The starting design is a 69-residue minibinder that lies against its target, an alkyl hydroperoxide reductase subunit C/thiol specific antioxidant domain-containing protein from Planctomycetota, mainly through helices 1 and 4. Every structure and binding outcome here comes from computation, not experiment.

Target sequence: MIFARNIDSSLTSLVKKIDAATKANSSAKMGSFVVFLASDDDAKKMEVSLPEYAKKENIKSVVLAIDNVAGPQAYNIAKDAEVTVVLYNKRTVKANYAFRKGELNEKAVEAIVKDIPKILEKDEKK

Starting binder: QPLGSLEEDFRTFLRRMATAVALINGVDRKEMERRFSGLKSFEEAERFAKSVSPEALEAYRLMYDAMFN

Predicted starting complex, target first:
């Protein structure tokens, strides 16, 4: 899952790669979503812009959602984290990334994508 | 602090589903938040999402898998 405060080209790159991985691993029941952390005013703008963004970027398997700027308290999202990525398997955190403004780049995107196999169970044929 | 109270996870799930369904179907976000917040089980949430649209039901399944699988 991804928590983001703003959209930029690096987030878009990450989301598109996770969308492809989610589609490719549907047999492993991989699910993915992005929660946008927004004020009420920004959330109203996002209600219009996010559906257009999903169509433009062809995002089909990643679910887009909105939450308040604090996010869920149980997840302890840092206030200065612009993007937080949490990779789960069976409710166990396998990897956790937090990026301040400007820290998410293509190198970080590649590192996150390389960690995706950690949340995929072994082939169900055992 | 775990992601661990089942009640807290269910409430978080409902809030996220409400915004996702609102985005998918172009309906009022606060109205969807109100409709989902009154639901008491995952079964009720699935039925409600299905009643809204096939796309909303798919979003339910994808988000459920992301949060709990």
């Amino acid at each position: 899952m991804i928590f983001a405060r703003n959209i930029d080209s690096s987030l878009t790159s990450l989301v598109k790669k996770i969308d492809a991985a989610t589609k490719a691993n549907s047999s492993a029941k991989m699910g993915s979503f992005v929660v946008f952390l927004a004020s009420d005013d920004d959330a109203k703008k996002m209600e219009v812009s996010l559906p257009e963004y999903a169509k433009k970027e062809n995002i089909k398997s990643v679910v887009l959602a909105i939450d308040n700027v604090a996010g869920p308290q149980a997840y302890n999202i840092a206030k200065d984290a612009e993007v937080t990525v949490v990779l789960y398997n069976k409710r166990t955190v396998k990897a956790n990334y937090a990026f301040r403004k400007g820290e998410l780049n293509e190198k970080a995107v590649e590192a996150i994508v390389k960690d995706i196999p950690k949340i995929l169970e072994k082939d169900e044929k055992k | 602090q775990p992601l661990g109270s089942l009640e807290e996870d269910f409430r978080t799930f409902l809030r996220r589903m409400a915004t996702a369904v609102a985005l998918i179907n172009g309906v009022d976000r606060k109205e969807m938040e109100r409709r989902f917040s009154g639901l008491k089980s995952f079964e009720e949430a699935e039925r409600f999402a299905k009643s809204v649209s096939p796309e909303a039901l798919e979003a339910y399944r994808l988000m459920y898998d992301a949060m709990f699988n």

On helix 1, binder Leu23 sits in a largely hydrophobic patch formed by target Glu47, Leu50, Pro51, Leu64 and Ile66. Helix 4 covers target Phe33 and Val63. Salt bridges join binder Asp9, Arg15 and Arg29 to target Arg91, Asp67 and Glu47, respectively. This design is the first running best, and each mutant is made from the running best of the moment.

## Mutant 1

On helix 1, binder Asp9 pairs with target Arg91, while Thr19 touches target Ala65 and hydrogen-bonds to the Ile66 backbone. What follows from changing aspartate 9 to glutamate and threonine 19 to phenylalanine?

Predicted affinity falls, and the model cannot place the binder reliably. Glutamate keeps the charge but lengthens the side chain, and phenylalanine has no hydroxyl for the hydrogen bond. Either could be responsible.

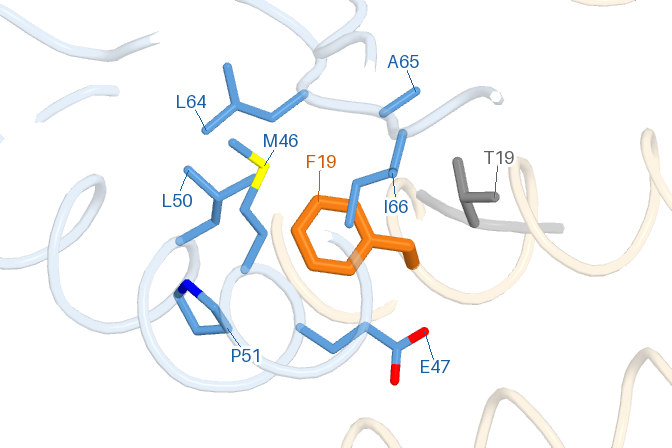
Threonine 19 to phenylalanine, with the old side chain gray, the new one orange and target residues, including Ala65 and Ile66, blue. Each close-up shows one of several predicted models, with close polar atoms joined by dashes; some don't hold up in repeat predictions, and the text doesn't count them.

## Mutant 2

Binder Leu23 fills the hydrophobic patch, and Arg29 on helix 2 pairs with target Glu47. How does the design respond to leucine 23 to alanine and arginine 29 to leucine?

Computed binding goes down sharply, with no dependable pose. Shrinking a hydrophobic side chain and removing a salt bridge probably loosens two neighboring anchors at once.

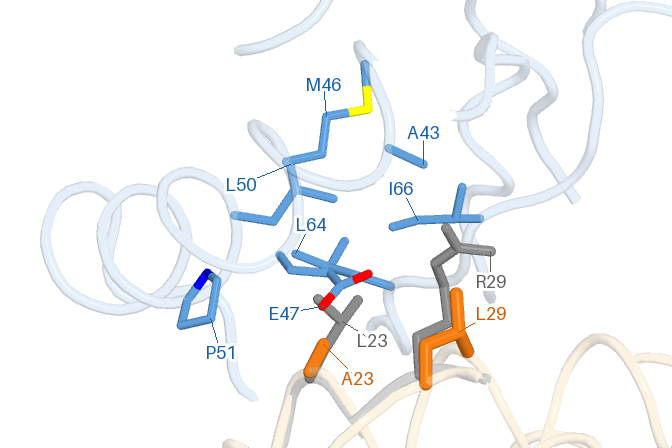
Leucine 23 to alanine and arginine 29 to leucine, overlaid on the earlier pose near target Glu47 and Leu50.

## Mutant 3

Binder Arg15 pairs with target Asp67, and Ala66 lies against target Gly31, Ser32 and Phe33. What do arginine 15 to proline and alanine 66 to threonine do?

The mutant is less likely to bind, by the model, and its placement is uncertain. Proline gives up the charge and may distort helix 1, while branched threonine may crowd helix 4.

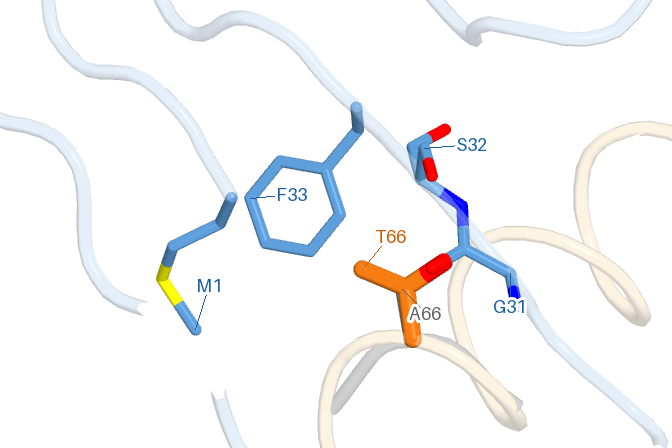
Alanine 66 to threonine, overlaid on the earlier pose beside target Gly31, Ser32 and Phe33.

## Mutant 4

Binder Leu23 rests on the patch around target Leu50, and terminal Asn69 shares a backbone hydrogen bond with target Lys90. What about leucine 23 to methionine with asparagine 69 to tyrosine?

Predicted affinity is lower, and no trustworthy contacts emerge. Flexible methionine may fit the patch less snugly, though the tyrosine could equally be the cause.

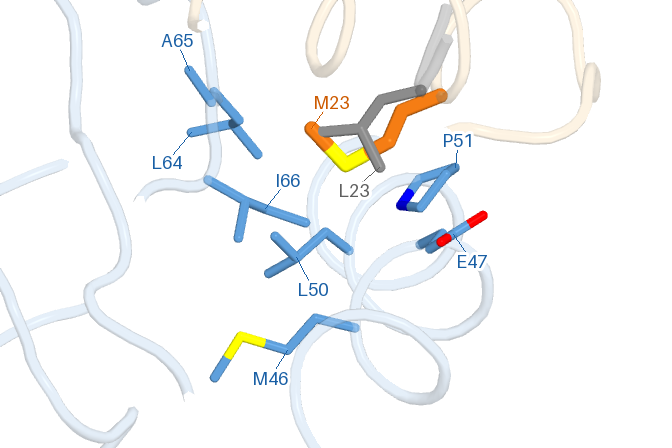
Leucine 23 to methionine among target Leu50, Pro51, Leu64 and Ile66.

## Mutant 5

Binder Arg15 bridges to target Asp67, and Met67 touches target Phe33. What comes of arginine 15 to glutamate and methionine 67 to glycine?

Computed binding goes down, leaving the pose unresolved. Glutamate plausibly repels target Asp67, while glycine removes a hydrophobic side chain and may fray helix 4.

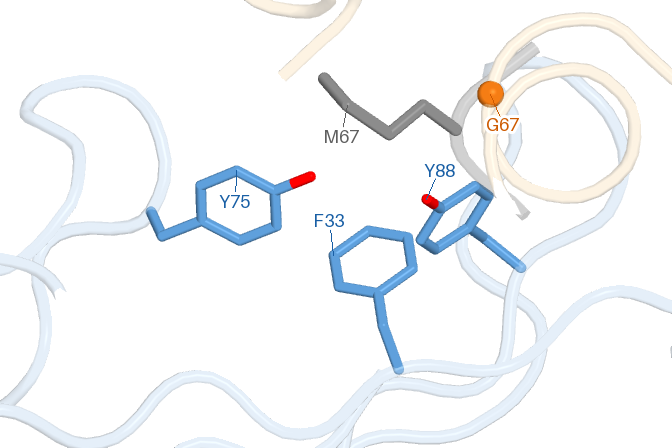
Methionine 67 to glycine near target Phe33, Tyr75 and Tyr88.

## Mutant 6

On helix 4, binder Met63 covers target Phe33 and Val63, and Asp65 touches target Lys29. How do methionine 63 to arginine and aspartate 65 to leucine fare?

Predicted affinity falls steeply, and the model finds no convincing arrangement. A charge on that hydrophobic surface is probably costly, and leucine offers the lysine no polar partner.

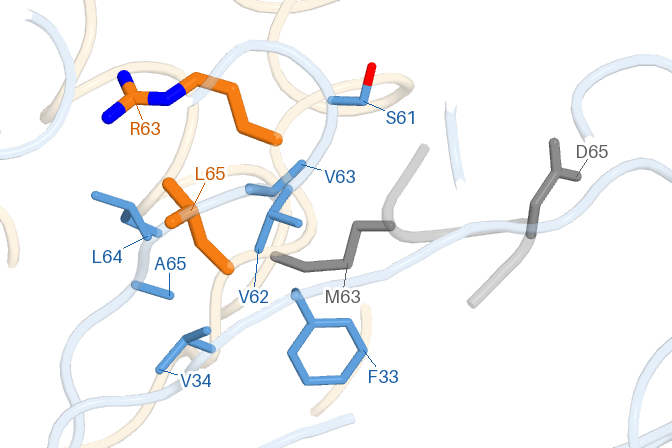
Methionine 63 to arginine and aspartate 65 to leucine, overlaid on the earlier pose with target Phe33 and Val63.

## Mutant 7

Binder Arg29 pairs with target Glu47, while Phe68 leans on target Arg91. What is the effect of arginine 29 to glutamate and phenylalanine 68 to isoleucine?

By the model, this mutant is less likely to bind, and its contacts are uncertain. Two facing acids would be expected to repel, and isoleucine lacks a flat ring to lay against arginine.

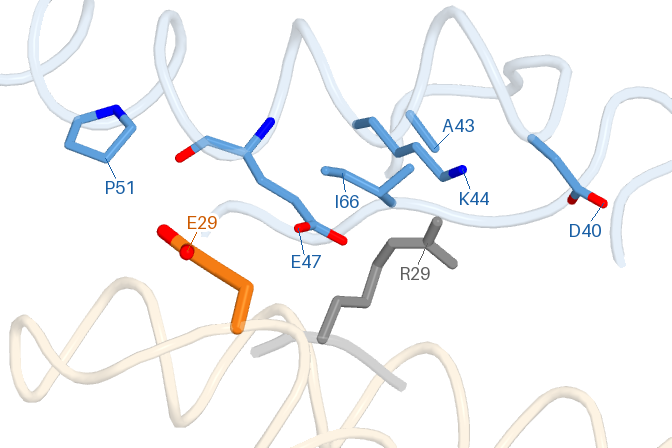
Arginine 29 to glutamate near target Lys44 and Glu47.

## Mutant 8

Binder Ala59 touches target Val63, and Arg29 still pairs with target Glu47. What if arginine 29 to glutamate comes with alanine 59 to leucine?

Predicted affinity is much lower, again without a settled pose. Both mutants carrying this charge reversal lose ground, consistent with repulsion, although neither tests it alone.

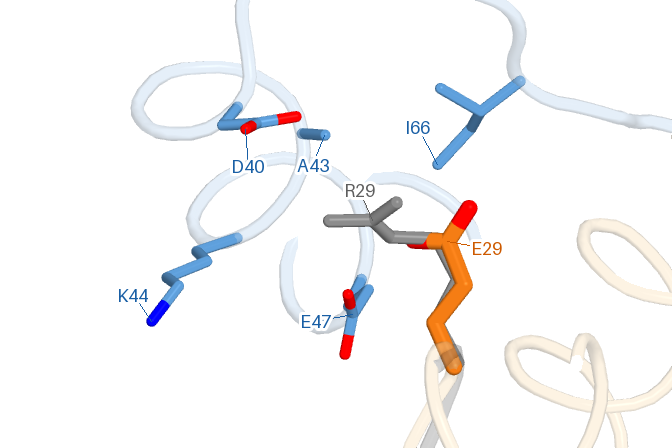
Arginine 29 to glutamate, overlaid on the earlier pose near target Asp40 and Glu47.

## Mutant 9

Binder Glu8 grazes target Ala74, Leu23 fills the hydrophobic patch, and Leu62 meets target Ser61 and Val63. Where do glutamate 8 to leucine, leucine 23 to valine and leucine 62 to glutamine lead?

Computed binding is about level, so the running best stays. Binder Leu8 has no lasting contact, Val23 keeps target Leu50 and Pro51, and Gln62 keeps target Val63. A new salt bridge from binder Lys30 to target Asp40 may offset the reduced packing.

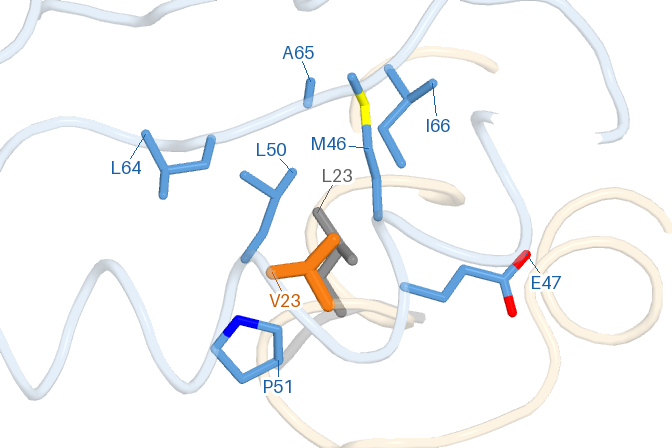
Leucine 23 to valine beside target Leu50 and Pro51.

## Mutant 10

Binder Leu23 lies on the patch around target Leu50, and Leu62 on target Ser61 and Val63. What happens with leucine 23 to tyrosine and leucine 62 to tyrosine?

Predicted affinity falls, and the binder's position becomes doubtful. One or both sites may be unable to accommodate a large ring with a polar tip.

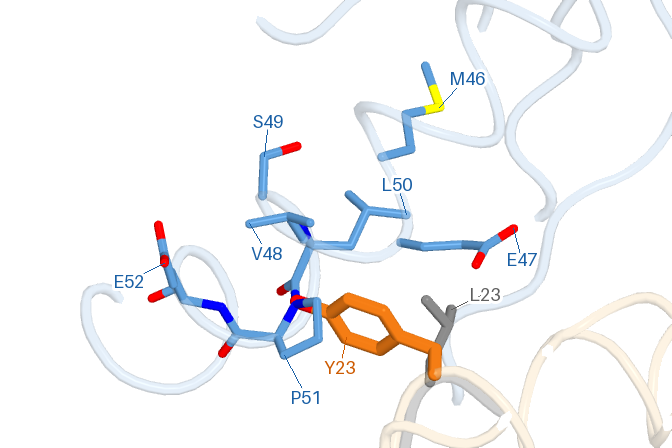
Leucine 23 to tyrosine, overlaid on the earlier pose near target Glu47, Leu50 and Pro51.

## Mutant 11

Binder Leu23 occupies its patch, and Met63 spans target Phe33 and Val63. How do leucine 23 to isoleucine and methionine 63 to leucine compare?

Predicted affinity is essentially unchanged, and neither replacement is kept. Binder Ile23 holds the patch apart from target Glu47, and Leu63 retains target Phe33. Similar size and hydrophobicity probably preserve enough packing.

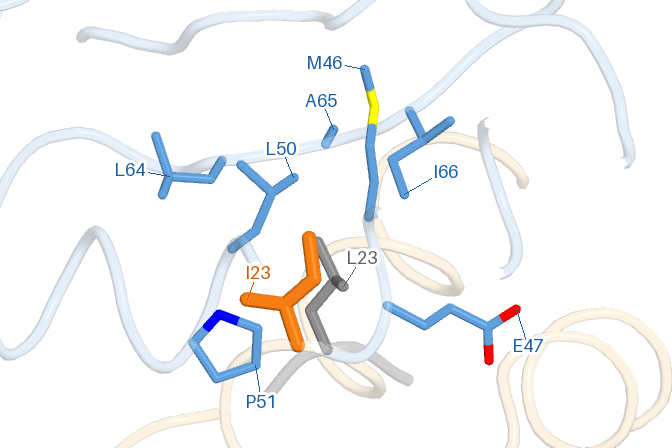
Leucine 23 to isoleucine among target Leu50, Pro51, Leu64 and Ile66.

## Mutant 12

Binder Thr12 only brushes target Pro72, and Asp65 touches target Lys29. What results from threonine 12 to isoleucine and aspartate 65 to asparagine?

Predicted affinity rises, and this becomes the running best. Binder Ile12 now rests against target Pro72, while Asn65 stays on target Lys29. Better hydrophobic contact with the proline ring is a likely reason, but the replacements are not tested separately.

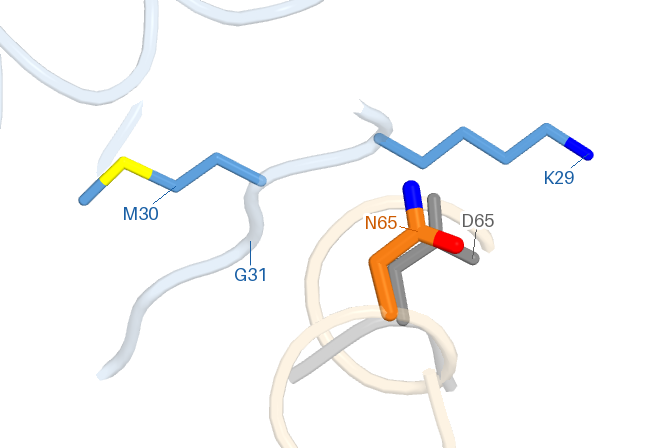
Aspartate 65 to asparagine beside target Lys29, Met30 and Gly31.

## Mutant 13

Binder Ala20 skims target Val63, Leu64 and Ala65, a helical turn from Leu23 in its patch. What do alanine 20 to glutamate and leucine 23 to phenylalanine bring?

Computed binding goes far down, with no reliable pose to inspect. Added charge and bulk may keep helix 1 from lying close to this nonpolar surface.

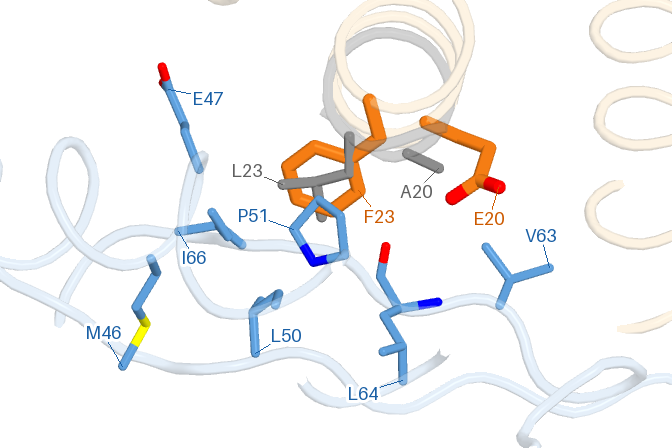
Alanine 20 to glutamate and leucine 23 to phenylalanine near target Leu50, Val63 and Leu64.

## Mutant 14

Binder Ala59 contacts target Val63, and Phe68 contacts target Arg91. How does the design take alanine 59 to leucine and phenylalanine 68 to tryptophan?

Predicted affinity is lower. Both new residues keep their partners, but other contacts shift: binder Leu62 leaves target Ser61, and Asn65 leaves target Lys29. The extra bulk may nudge helix 4 aside.

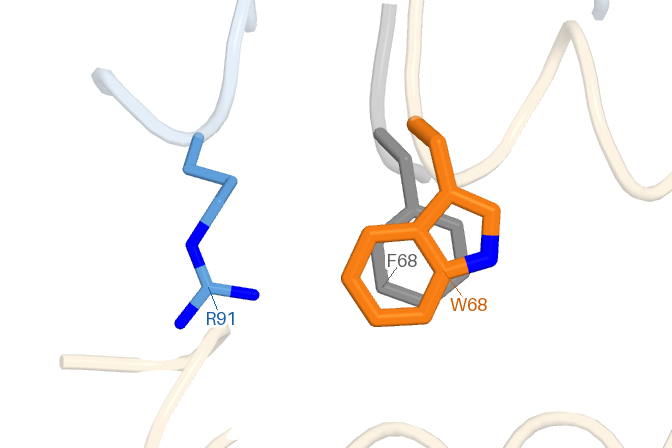
Phenylalanine 68 to tryptophan beside target Arg91.

## Mutant 15

Binder Arg16 lies against target Phe3, Phe33, Val35 and Tyr75, hydrogen-bonding to the last. Binder Ala66 meets target Gly31 through Phe33, and Asn69 meets target Lys29 and Lys90. What follows from arginine 16 to alanine, alanine 66 to phenylalanine and asparagine 69 to tryptophan?

Computed binding goes up greatly, giving a new running best. Binder Ala16 makes little contact, Phe66 reaches target Met1 and Tyr88, and Trp69 keeps the old partners. The binder's N-terminus also engages, with Gln1, Pro2 and Leu3 meeting target Val93, Arg91 and Val86. Taking a charge out of hydrophobic surroundings may help, though this mutant alone cannot assign credit.

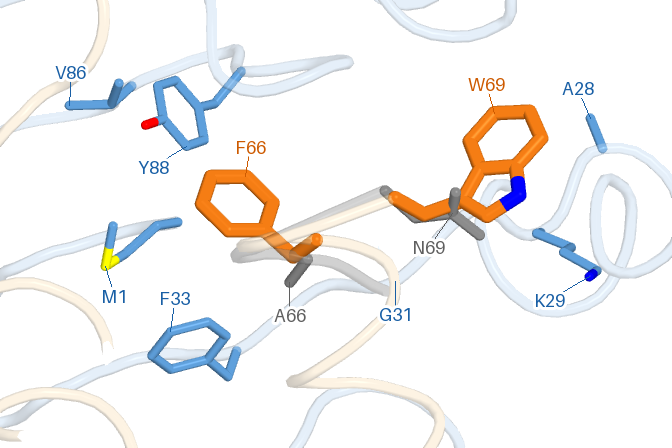
Alanine 66 to phenylalanine and asparagine 69 to tryptophan near target Met1, Lys29, Phe33 and Tyr88.

## Mutant 16

Binder Leu6 rests on target Arg91, Phe66 on target Met1, Gly31, Phe33 and Tyr88, and Trp69 on target Lys29. What about leucine 6 to histidine, phenylalanine 66 to tyrosine and tryptophan 69 to phenylalanine?

The mutant is far less likely to bind, by the model. Binder Tyr66 adds hydrogen bonds to the target backbone and Phe69 keeps its partners, but His6 loses hold, and Gln1 and Leu3 lose contacts too. Loosening the N-terminus probably outweighs the new bonds.

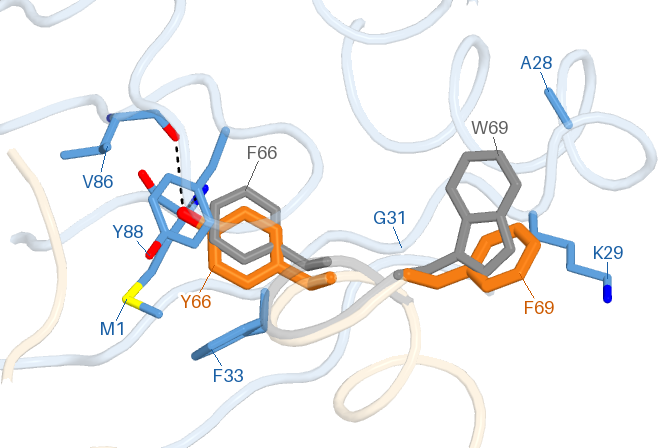
Phenylalanine 66 to tyrosine and tryptophan 69 to phenylalanine near target Met1, Lys29 and Val86.

## Mutant 17

Binder Phe66 reaches target Met1 and Tyr88, and Trp69 lies along target Lys29. What happens on restoring the original residues, phenylalanine 66 to alanine and tryptophan 69 to asparagine?

Predicted affinity is much higher, and this takes over as the running best. Binder Ala66 sits on target Gly31 and Phe33, Met67 picks up target Met1 and Tyr88, and Asn69 adds a backbone hydrogen bond with target Asn89. The smaller residues probably let helix 4 settle more closely.

This design differs from mutant 12 only by arginine 16 to alanine, which isolates that replacement as a large predicted gain despite the arginine's extensive contacts.

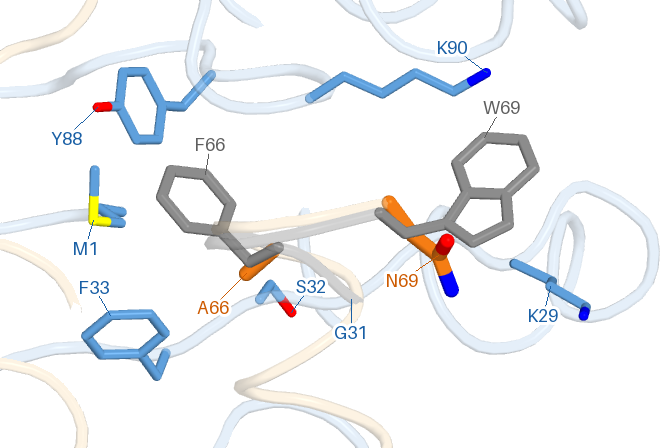
Phenylalanine 66 to alanine and tryptophan 69 to asparagine near target Gly31, Phe33 and Lys90.

## Mutant 18

Binder Glu8 now contacts target Ala74, and Ile12 contacts target Pro72 and Tyr75. How do glutamate 8 to serine and isoleucine 12 to valine fare?

Computed binding hardly moves, and the running best stands. Binder Ser8 only grazes target Ala74, while Val12 keeps both partners. This suggests that position 8 matters little and a smaller branched side chain suffices at 12.

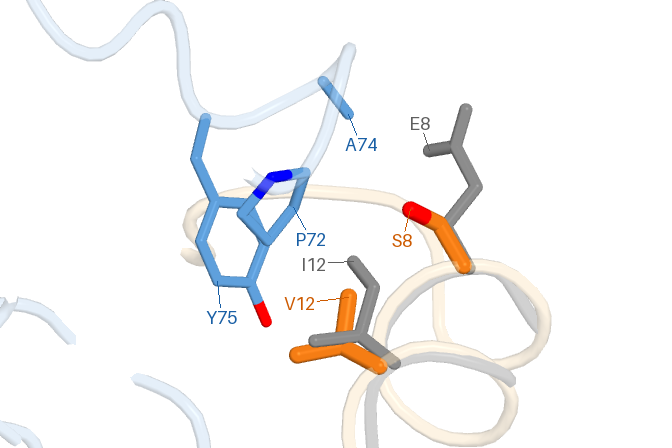
Glutamate 8 to serine and isoleucine 12 to valine beside target Pro72, Ala74 and Tyr75.

## Mutant 19

In the binder's loops, Gly4 makes a backbone hydrogen bond to target Arg91, and Val27 has no regular partner. What comes of glycine 4 to tyrosine and valine 27 to proline?

Predicted affinity falls sharply. Binder Tyr4 gains target Ala74 and Tyr75, and Pro27 brushes target Glu47, but Leu3 loses target Tyr75 and Val86, and Gln1 loses target Val93. Tyrosine may displace the N-terminus, though proline could also strain its own loop.

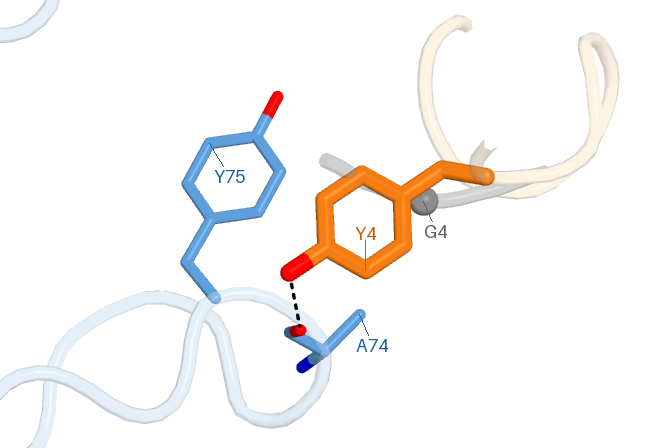
Glycine 4 to tyrosine beside target Ala74 and Tyr75.

## What the target wants

The best design overall is mutant 17, with far higher predicted affinity than the start. It carries threonine 12 to isoleucine, arginine 16 to alanine and aspartate 65 to asparagine.

Final binder: QPLGSLEEDFRIFLRAMATAVALINGVDRKEMERRFSGLKSFEEAERFAKSVSPEALEAYRLMYNAMFN

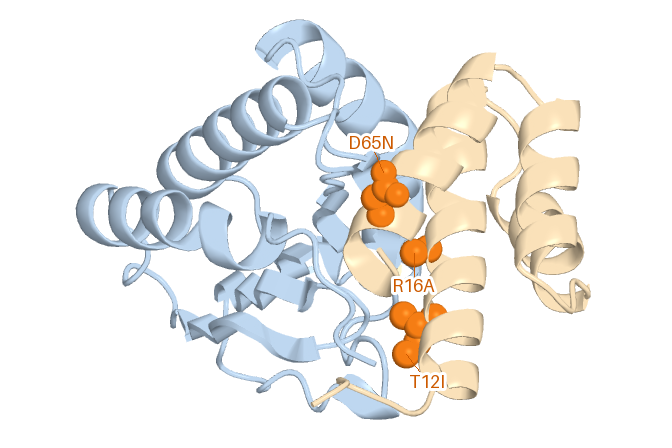
The final complex, with the target pale blue, the binder pale orange and side chains that differ from the start as orange spheres.

The predictions favor medium-sized hydrophobic side chains at binder position 23 for the patch around target Leu50, at 12 for target Pro72 and Tyr75, and at 63 and 67 for target Phe33. They favor alanine over arginine at 16, and Ala66 with Asn69 over an aromatic pair. The best models keep the salt bridges of binder Asp9, Arg15 and Arg29, the hydrogen bond of Thr19, and an N-terminus held down through Leu3, Gly4 and Leu6.

The predictions disfavor acids facing target Glu47 or Asp67, charges at binder positions 20 and 63, aromatic rings at 23, and new contacts gained at the N-terminus's expense. Apart from position 16, these preferences are inferred from replacements made in combination.